# A minibinder for a dinitrogenase iron-molybdenum cofactor biosynthesis domain

The binder covers a surface where a helix, strands and loops meet on the target, a dinitrogenase iron-molybdenum cofactor biosynthesis domain-containing protein from Bacteroidia. Every structure and every gain, loss or tie described here is computed rather than measured.

Target: MADKGFNIKVLVPTEDGFTISEQGIENAPYYLCYNISNRSYQLAEKHKAREIFNDKSENVTAINDIVIKLKIDFILCKTENNAVRCGFIKPQTNEINKMLNILIDMVDQKKELLFFNQ

Starting binder, 69 residues: DEELIRRVLEAAKNARNEFIAVLDIYLRLEYAMLEEMKRSPPGERERIEKEYDRIFKEAVKRLKEMRAQ

Folding the sequences together gives this model.
């Protein structure tokens, strides 16, 4: 783990690339992977549902495979799913950019406490 | 609240490392604290903050004990 900097990977289900999906995690047409580091975020990957889902397994299993492969730390979603091995963050707003900035502020506010307890 | 501590510890076990686990716990407790403040009189905010700070510290303590095994 990089102790001097934060690298948090967040998966965002979305219908339009700008708002967080209100559907279950397996029902969005797009999935955006953001890297959060320091006081900024960057879109690292963009996946279409057709690129990640297949007929041989449930969509939730495919989401979990991406979570493992990309080392996703959190998914932005109102509902949790125990089949997916990462954290879940309930959005405070449906706007992706606003929610990512809220998350950055929350992490930045507590980063000294988080590092001090090492 | 013992049940709340148990729930956030269970959720945090999916975290890749201790930093992410502590962050997950913090984010969940912050959400719960804000929800309790919404249903409480304004004069209760300081008490609720102190309650959730205690819960957070206890949850992190238990997390570190669990991960040391």
């Amino acid at each position: 783990m990089a102790d001097k900097g934060f690298n948090i990977k967040v998966l965002v289900p979305t219908e339009d690339g700008f708002t967080i999906s209100e559907q279950g995690i397996e029902n969005a047409p797009y999935y955006l992977c953001y890297n959060i580091s320091n006081r900024s975020y960057q879109l690292a990957e963009k996946h279409k549902a057709r690129e990640i889902f297949n007929d041989k397994s449930e969509n939730v299993t495919a989401i979990n495979d991406i979570v493992i492969k990309l080392k996703i730390d959190f998914i932005l979603c109102k509902t949790e799913n125990n089949a997916v091995r990462c954290g879940f963050i309930k959005p405070q707003t449906n706007e992706i950019n606003k929610m990512l900035n809220i998350l950055i502020d929350m992490v930045d506010q507590k980063k000294e406490l988080l590092f001090f307890n090492q | 609240d013992e049940e709340l501590i148990r729930r956030v510890l269970e959720a945090a076990k999916n975290a890749r490392n201790e930093f992410i686990a502590v962050l997950d716990i913090y984010l969940r407790l912050e959400y719960a604290m804000l929800e309790e403040m919404k249903r409480s009189p304004p004069g209760e905010r300081e008490r609720i903050e102190k309650e959730y700070d205690r819960i957070f510290k206890e949850a992190v303590k238990r997390l570190k004990e669990m991960r040391a095994q």

The binder faces this surface mainly with its second helix, helped by the preceding loop and the third helix. All swaps are in the binder. Each mutant is built from and compared with the template, the best design so far.

## N14H, L27F and K64R

Is this mutant worth synthesizing for tighter binding?

Result: Likely yes; it is predicted to bind better and becomes the template.

On the second helix, F27 keeps leucine's contacts with target F74, I89, L103 and M106 and adds V107, so the ring may fill this hydrophobic patch better. H14 only grazes target R85 and C86, while R64 hydrogen-bonds to target N117, whose backbone the lysine bound. No swap can be credited alone.

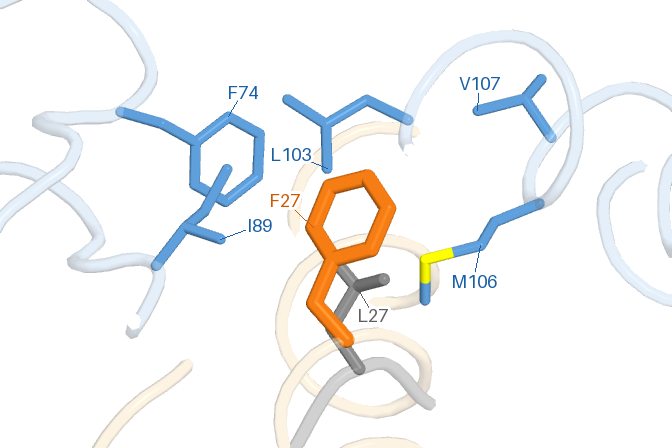
L27F beside target F74, I89, L103, M106 and V107, with the old side chain gray, the new one orange and target residues blue. In every panel, a dashed line is a polar contact in that particular model; the text follows the consensus of the predictions, so the two can differ.

## D24L, Y26I and E30Q

Is this mutant a stronger binder, a weaker binder or unchanged?

Result: Essentially unchanged in the prediction. The template stays.

L24 trades target F74 for G87 and I89. I26 still meets target M106 and K110 but loses tyrosine's hydrogen bond to the M106 backbone, and Q30 only brushes that methionine. New hydrophobic contact may offset the losses.

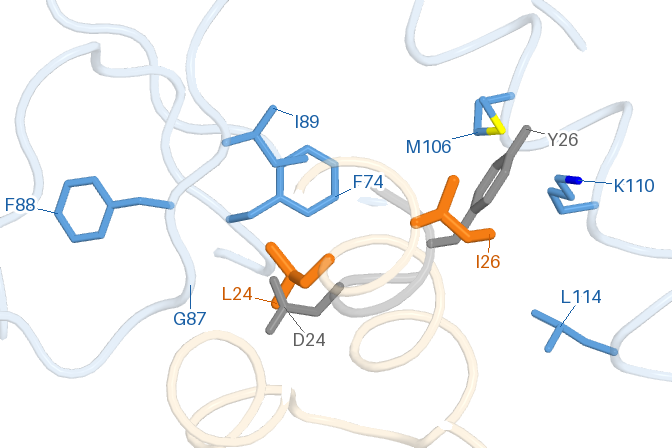
Y26I and D24L near target F74, G87, I89, M106 and K110.

## L23V and D24E

What do these swaps do to the complex?

Result: They are predicted to weaken it.

The shorter V23 keeps target F74 and meets V107 but loses I8 and L114. E24 gains a hydrogen bond to the target's F88 backbone, which apparently cannot make up for poorer hydrophobic packing.

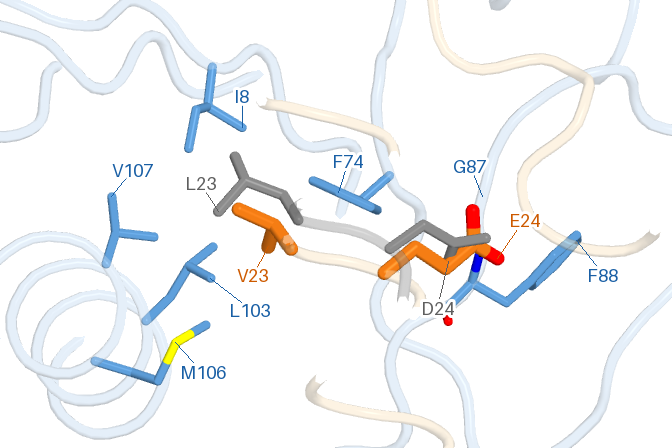
L23V and D24E near target I8, F74, F88 and V107.

## R16M and F27S

True or false: these swaps strengthen binding.

Result: False; predicted binding is far weaker.

In the loop, R16 makes a salt bridge with target D73 and a hydrogen bond to the N7 backbone; methionine holds no lasting contact. Small, polar S27 loses target F74, L103 and V107. Either loss could be costly.

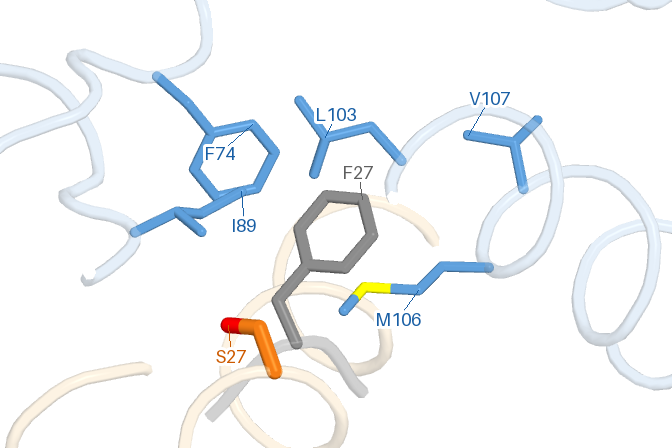
F27S facing target F74, I89, L103, M106 and V107.

## H14E and D53N

Would this mutant be worth making for tighter binding?

Result: Probably not; modelled binding is about the same.

Like histidine, E14 only skims target R85, so its charge seems to add little. On the third helix, N53 replaces a salt bridge to target K110 with a hydrogen bond, perhaps an adequate substitute.

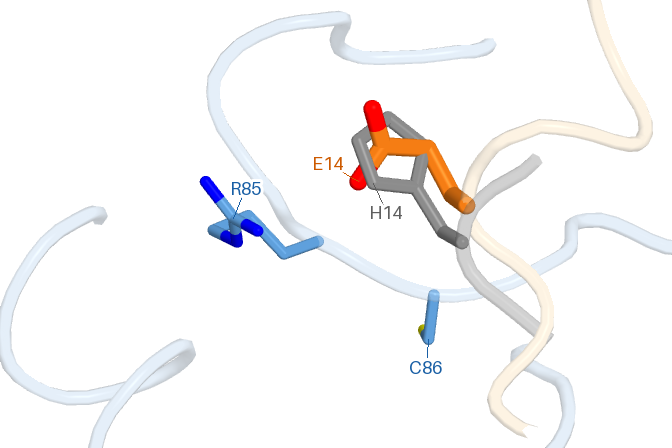
H14E beside target R85 and C86.

## R16S, F27M and R28V

Which bin fits this mutant: stronger, weaker or no change?

Result: Much weaker, by prediction.

The swaps remove the ring at 27 and both arginines, which pair with target D73 and E80. The mutant cannot be placed on the target with confidence, so its new contacts are unknown.

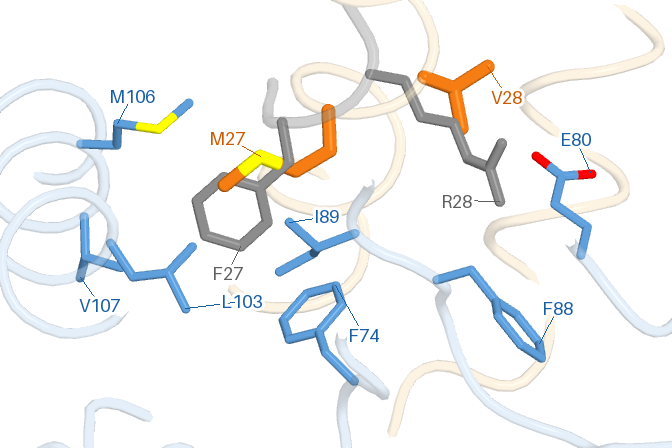
F27M and R28V with target F74, E80, I89 and M106.

## V22R and D24N

How do these swaps affect the strength of the complex?

Result: They are expected to lower it.

R22 keeps valine's contact with target L114 and adds a hydrogen bond to the L113 backbone. N24 rests against target F74 as aspartate did. The contacts do not explain the decline.

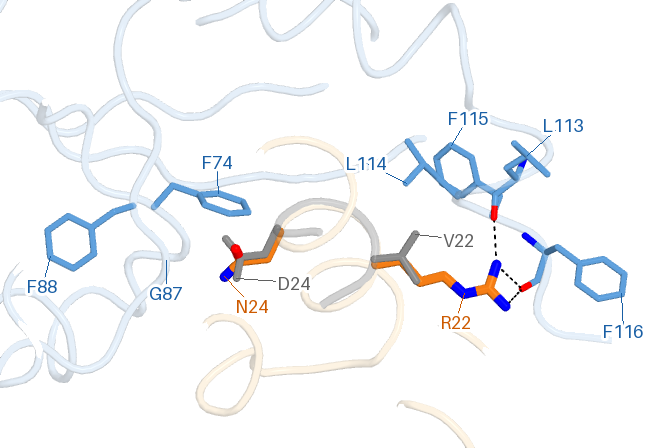
V22R and D24N near target F74, L113 and L114.

## F27L and R64V

True or false: this mutant binds more tightly.

Result: False; computed binding gets weaker.

Returning to leucine gives up target V107, and V64 is too short and nonpolar to keep the hydrogen bond to target N117. This fits a benefit from F27, though position 64 could also be responsible.

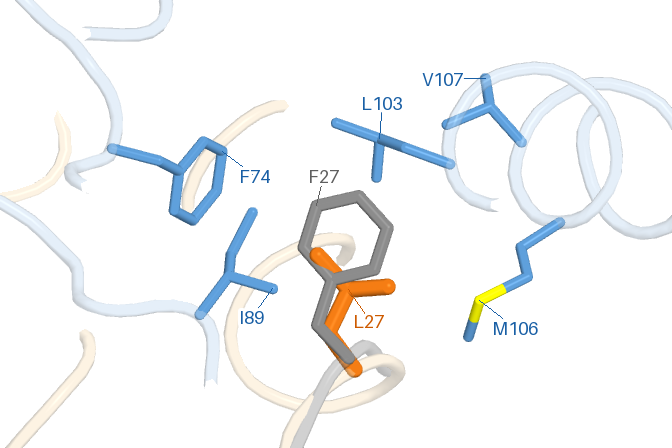
F27L among target F74, I89, L103, M106 and V107.

## V22I and D24S

Does this mutant merit synthesis as a tighter binder?

Result: Likely yes; predicted binding improves, and it becomes the template.

I22 and S24 keep their predecessors' partners, target L114 and F74. Binder Y26 shifts its hydrogen bond from the target's M106 backbone to Q109. A larger hydrophobic group beside L114 and a small, uncharged one beside F74 may both help.

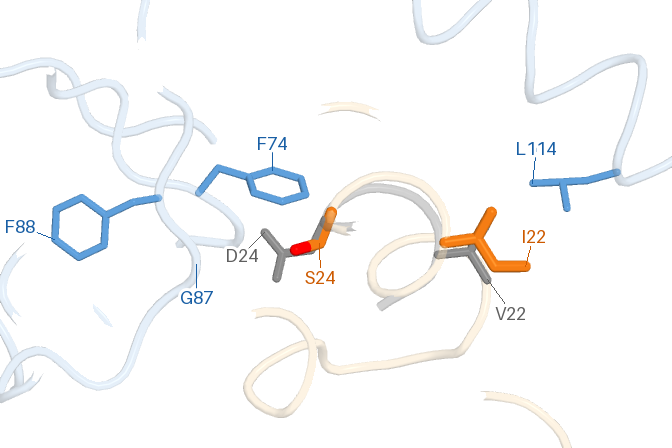
D24S and V22I near target F74 and L114.

## E30I and L34F

Does this mutant sort as stronger, weaker or unchanged?

Result: Far weaker in the model.

Farther along the second helix, I30 touches target M106 as glutamate did, while F34 loses leucine's faint contact with target Q92. The added hydrophobic bulk finds no new partner, but the contacts hardly explain so large a drop.

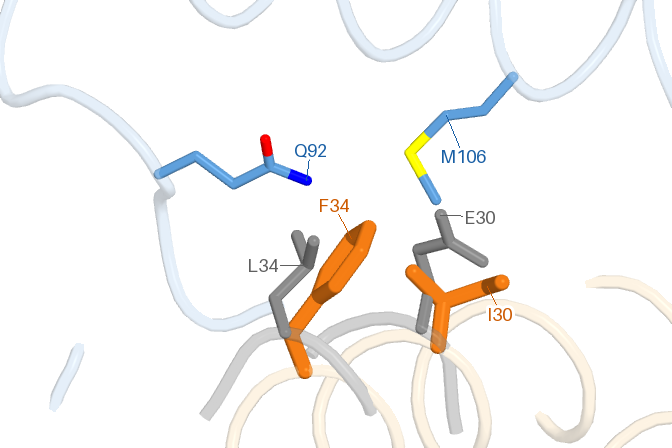
E30I and L34F near target Q92 and M106.

## E30L and L34M

What happens to the strength of the complex?

Result: It is predicted to fall sharply.

L30 stays against target M106, M34 has no stable partner, and binder Y26 loses its hydrogen bond to target Q109. Either a hydrophobic residue at 30 or the replacement of L34 may be the problem shared with the previous mutant.

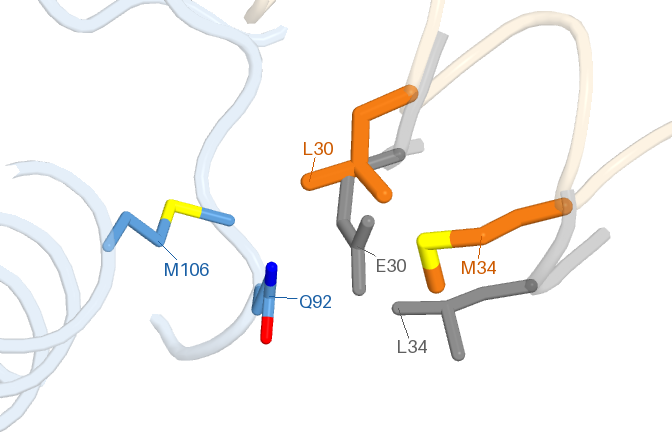
E30L and L34M beside target Q92 and M106.

## I22L, L23Y and R28N

True or false: these swaps improve binding.

Result: False; binding is expected to be much weaker.

L22 keeps target L114. Y23 leaves target I8 and F74 for F6 and L114 and hydrogen-bonds to the V107 backbone, suggesting it does not fit leucine's place. N28 exchanges the salt bridge with target E80 for a hydrogen bond to the F88 backbone.

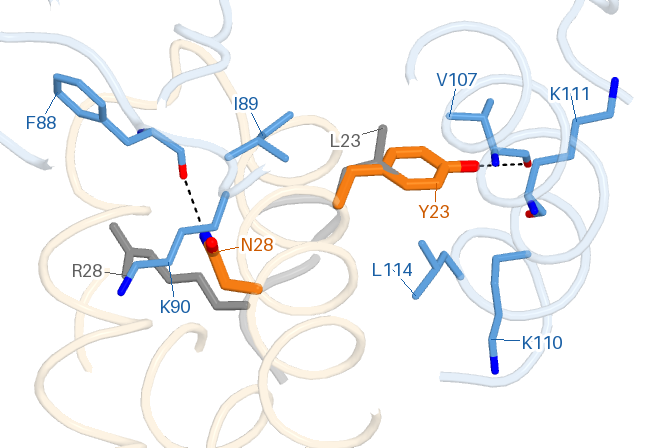
L23Y and R28N near target F88, V107 and L114.

## S24R and F27V

Is this mutant worth making to gain affinity?

Result: No, it is predicted to bind far worse.

V27 retains only target M106 from the ring's hydrophobic patch. The long R24 reaches target C86, G87 and the D73 backbone, and the binder shifts position. Added bulk at 24 and lost bulk at 27 may together unseat the helix.

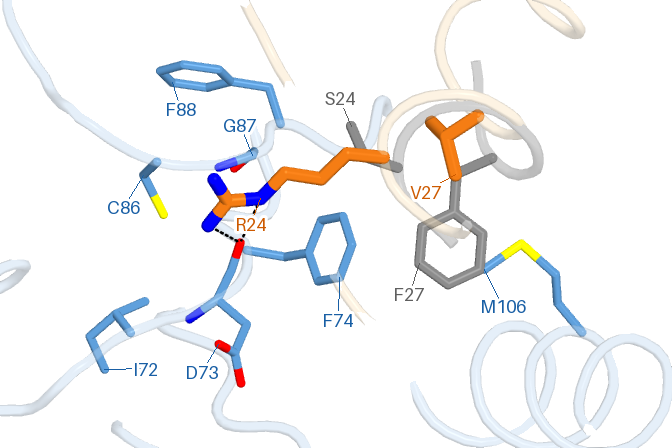
F27V and S24R near target D73, F74, C86, G87 and M106.

## F19Y and F56I

Where does this mutant belong: stronger, weaker or no change?

Result: Among the predicted weaker binders.

Y19 keeps target F6, I8 and L114 and adds G5, but brings a hydroxyl into hydrophobic surroundings. On the third helix, I56 loses phenylalanine's contact with target K110. Either could explain the decline.

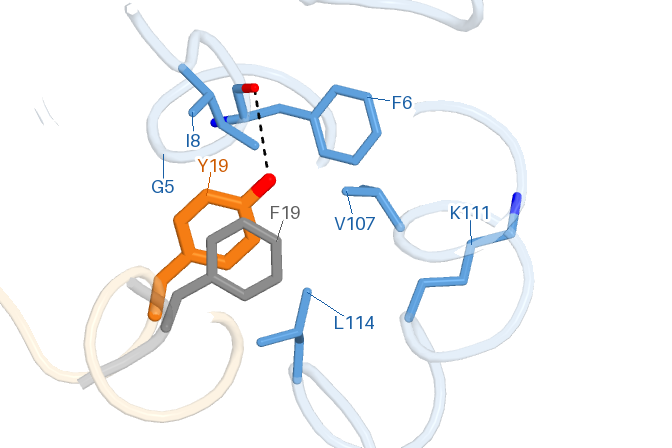
F19Y among target G5, F6, I8 and L114.

## S24V and R28Q

What effect do these swaps have on the complex?

Result: They weaken it greatly in the prediction.

V24 keeps target F74 and adds G87, but neutral Q28 only grazes target E80. The missing salt bridge is a plausible cause, although binder L23 also loses target I8 and binder Y26 its hydrogen bond.

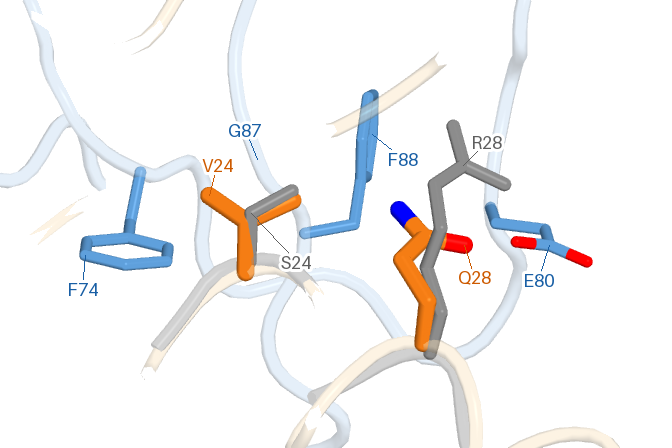
R28Q and S24V near target F74, E80 and G87, with the old binder laid onto the new pose.

## D1S and E30S

True or false: this pair strengthens binding.

Result: True, predicted binding improves, making this the template.

Position 1 has no lasting target contact before or after, and S30 touches target M106 more lightly than glutamate did. The contacts do not account for the gain; shedding negative charge or bulk may help.

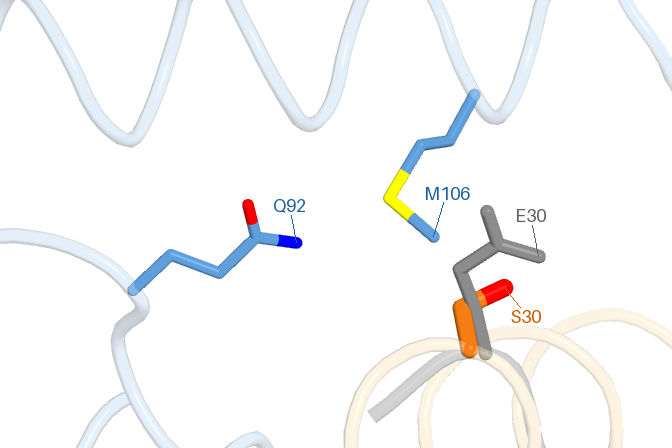
E30S near target Q92 and M106.

## R16M and R28F

Should this mutant be synthesized for tighter binding?

Result: No, its predicted binding is weaker.

M16 lies against target K71 but gives up arginine's bonds to D73 and the N7 backbone. F28 loses target E80 and finds no replacement. Hydrophobic side chains seem poor partners for these acidic residues.

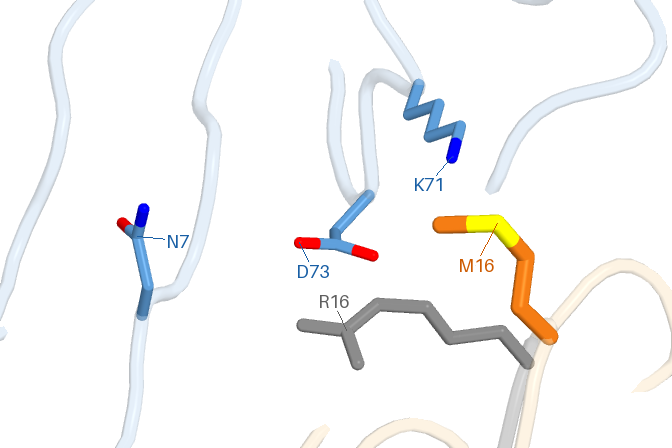
R16M near target N7, K71 and D73.

## The final design

The best design carries D1S, N14H, V22I, D24S, L27F, E30S and K64R. It is predicted to bind far better than the starting binder, with a confidently modelled interface.

Final binder: SEELIRRVLEAAKHARNEFIAILSIYFRLSYAMLEEMKRSPPGERERIEKEYDRIFKEAVKRLREMRAQ

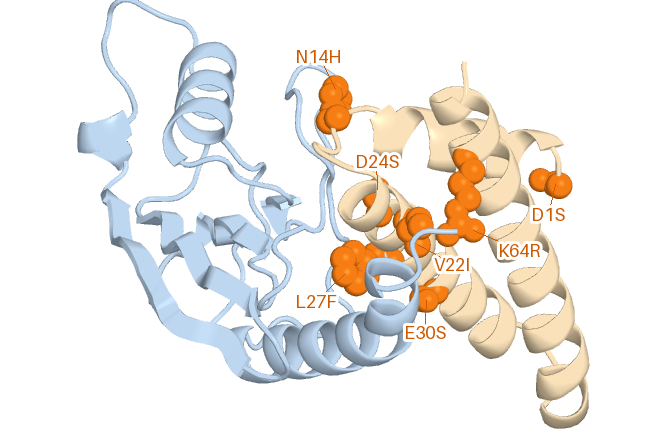
The final complex, with the target pale blue, the binder pale orange and side chains that differ from the start as orange spheres.

## What this target wants

The predictions favor a hydrophobic stripe along the binder's second helix: F19 against target F6, I8 and L114; I20 and L23 against I8 and F74; and F27 against F74, I89, L103 and M106. Around it, they favor arginines at 16 and 28, paired with target D73 and E80. Binder Y26 and F56 both lie against target K110, and the best design has isoleucine at 22 and small, uncharged serines at 24 and 30.

The predictions disfavor mutants that shrink F27, replace L23 with valine or tyrosine, remove either of those arginines, or put hydrophobic residues at 30 while replacing L34. Extra hydrogen bonds do not rescue mutants that lose core packing. Since every mutant combines swaps, each preference for a single position remains an inference.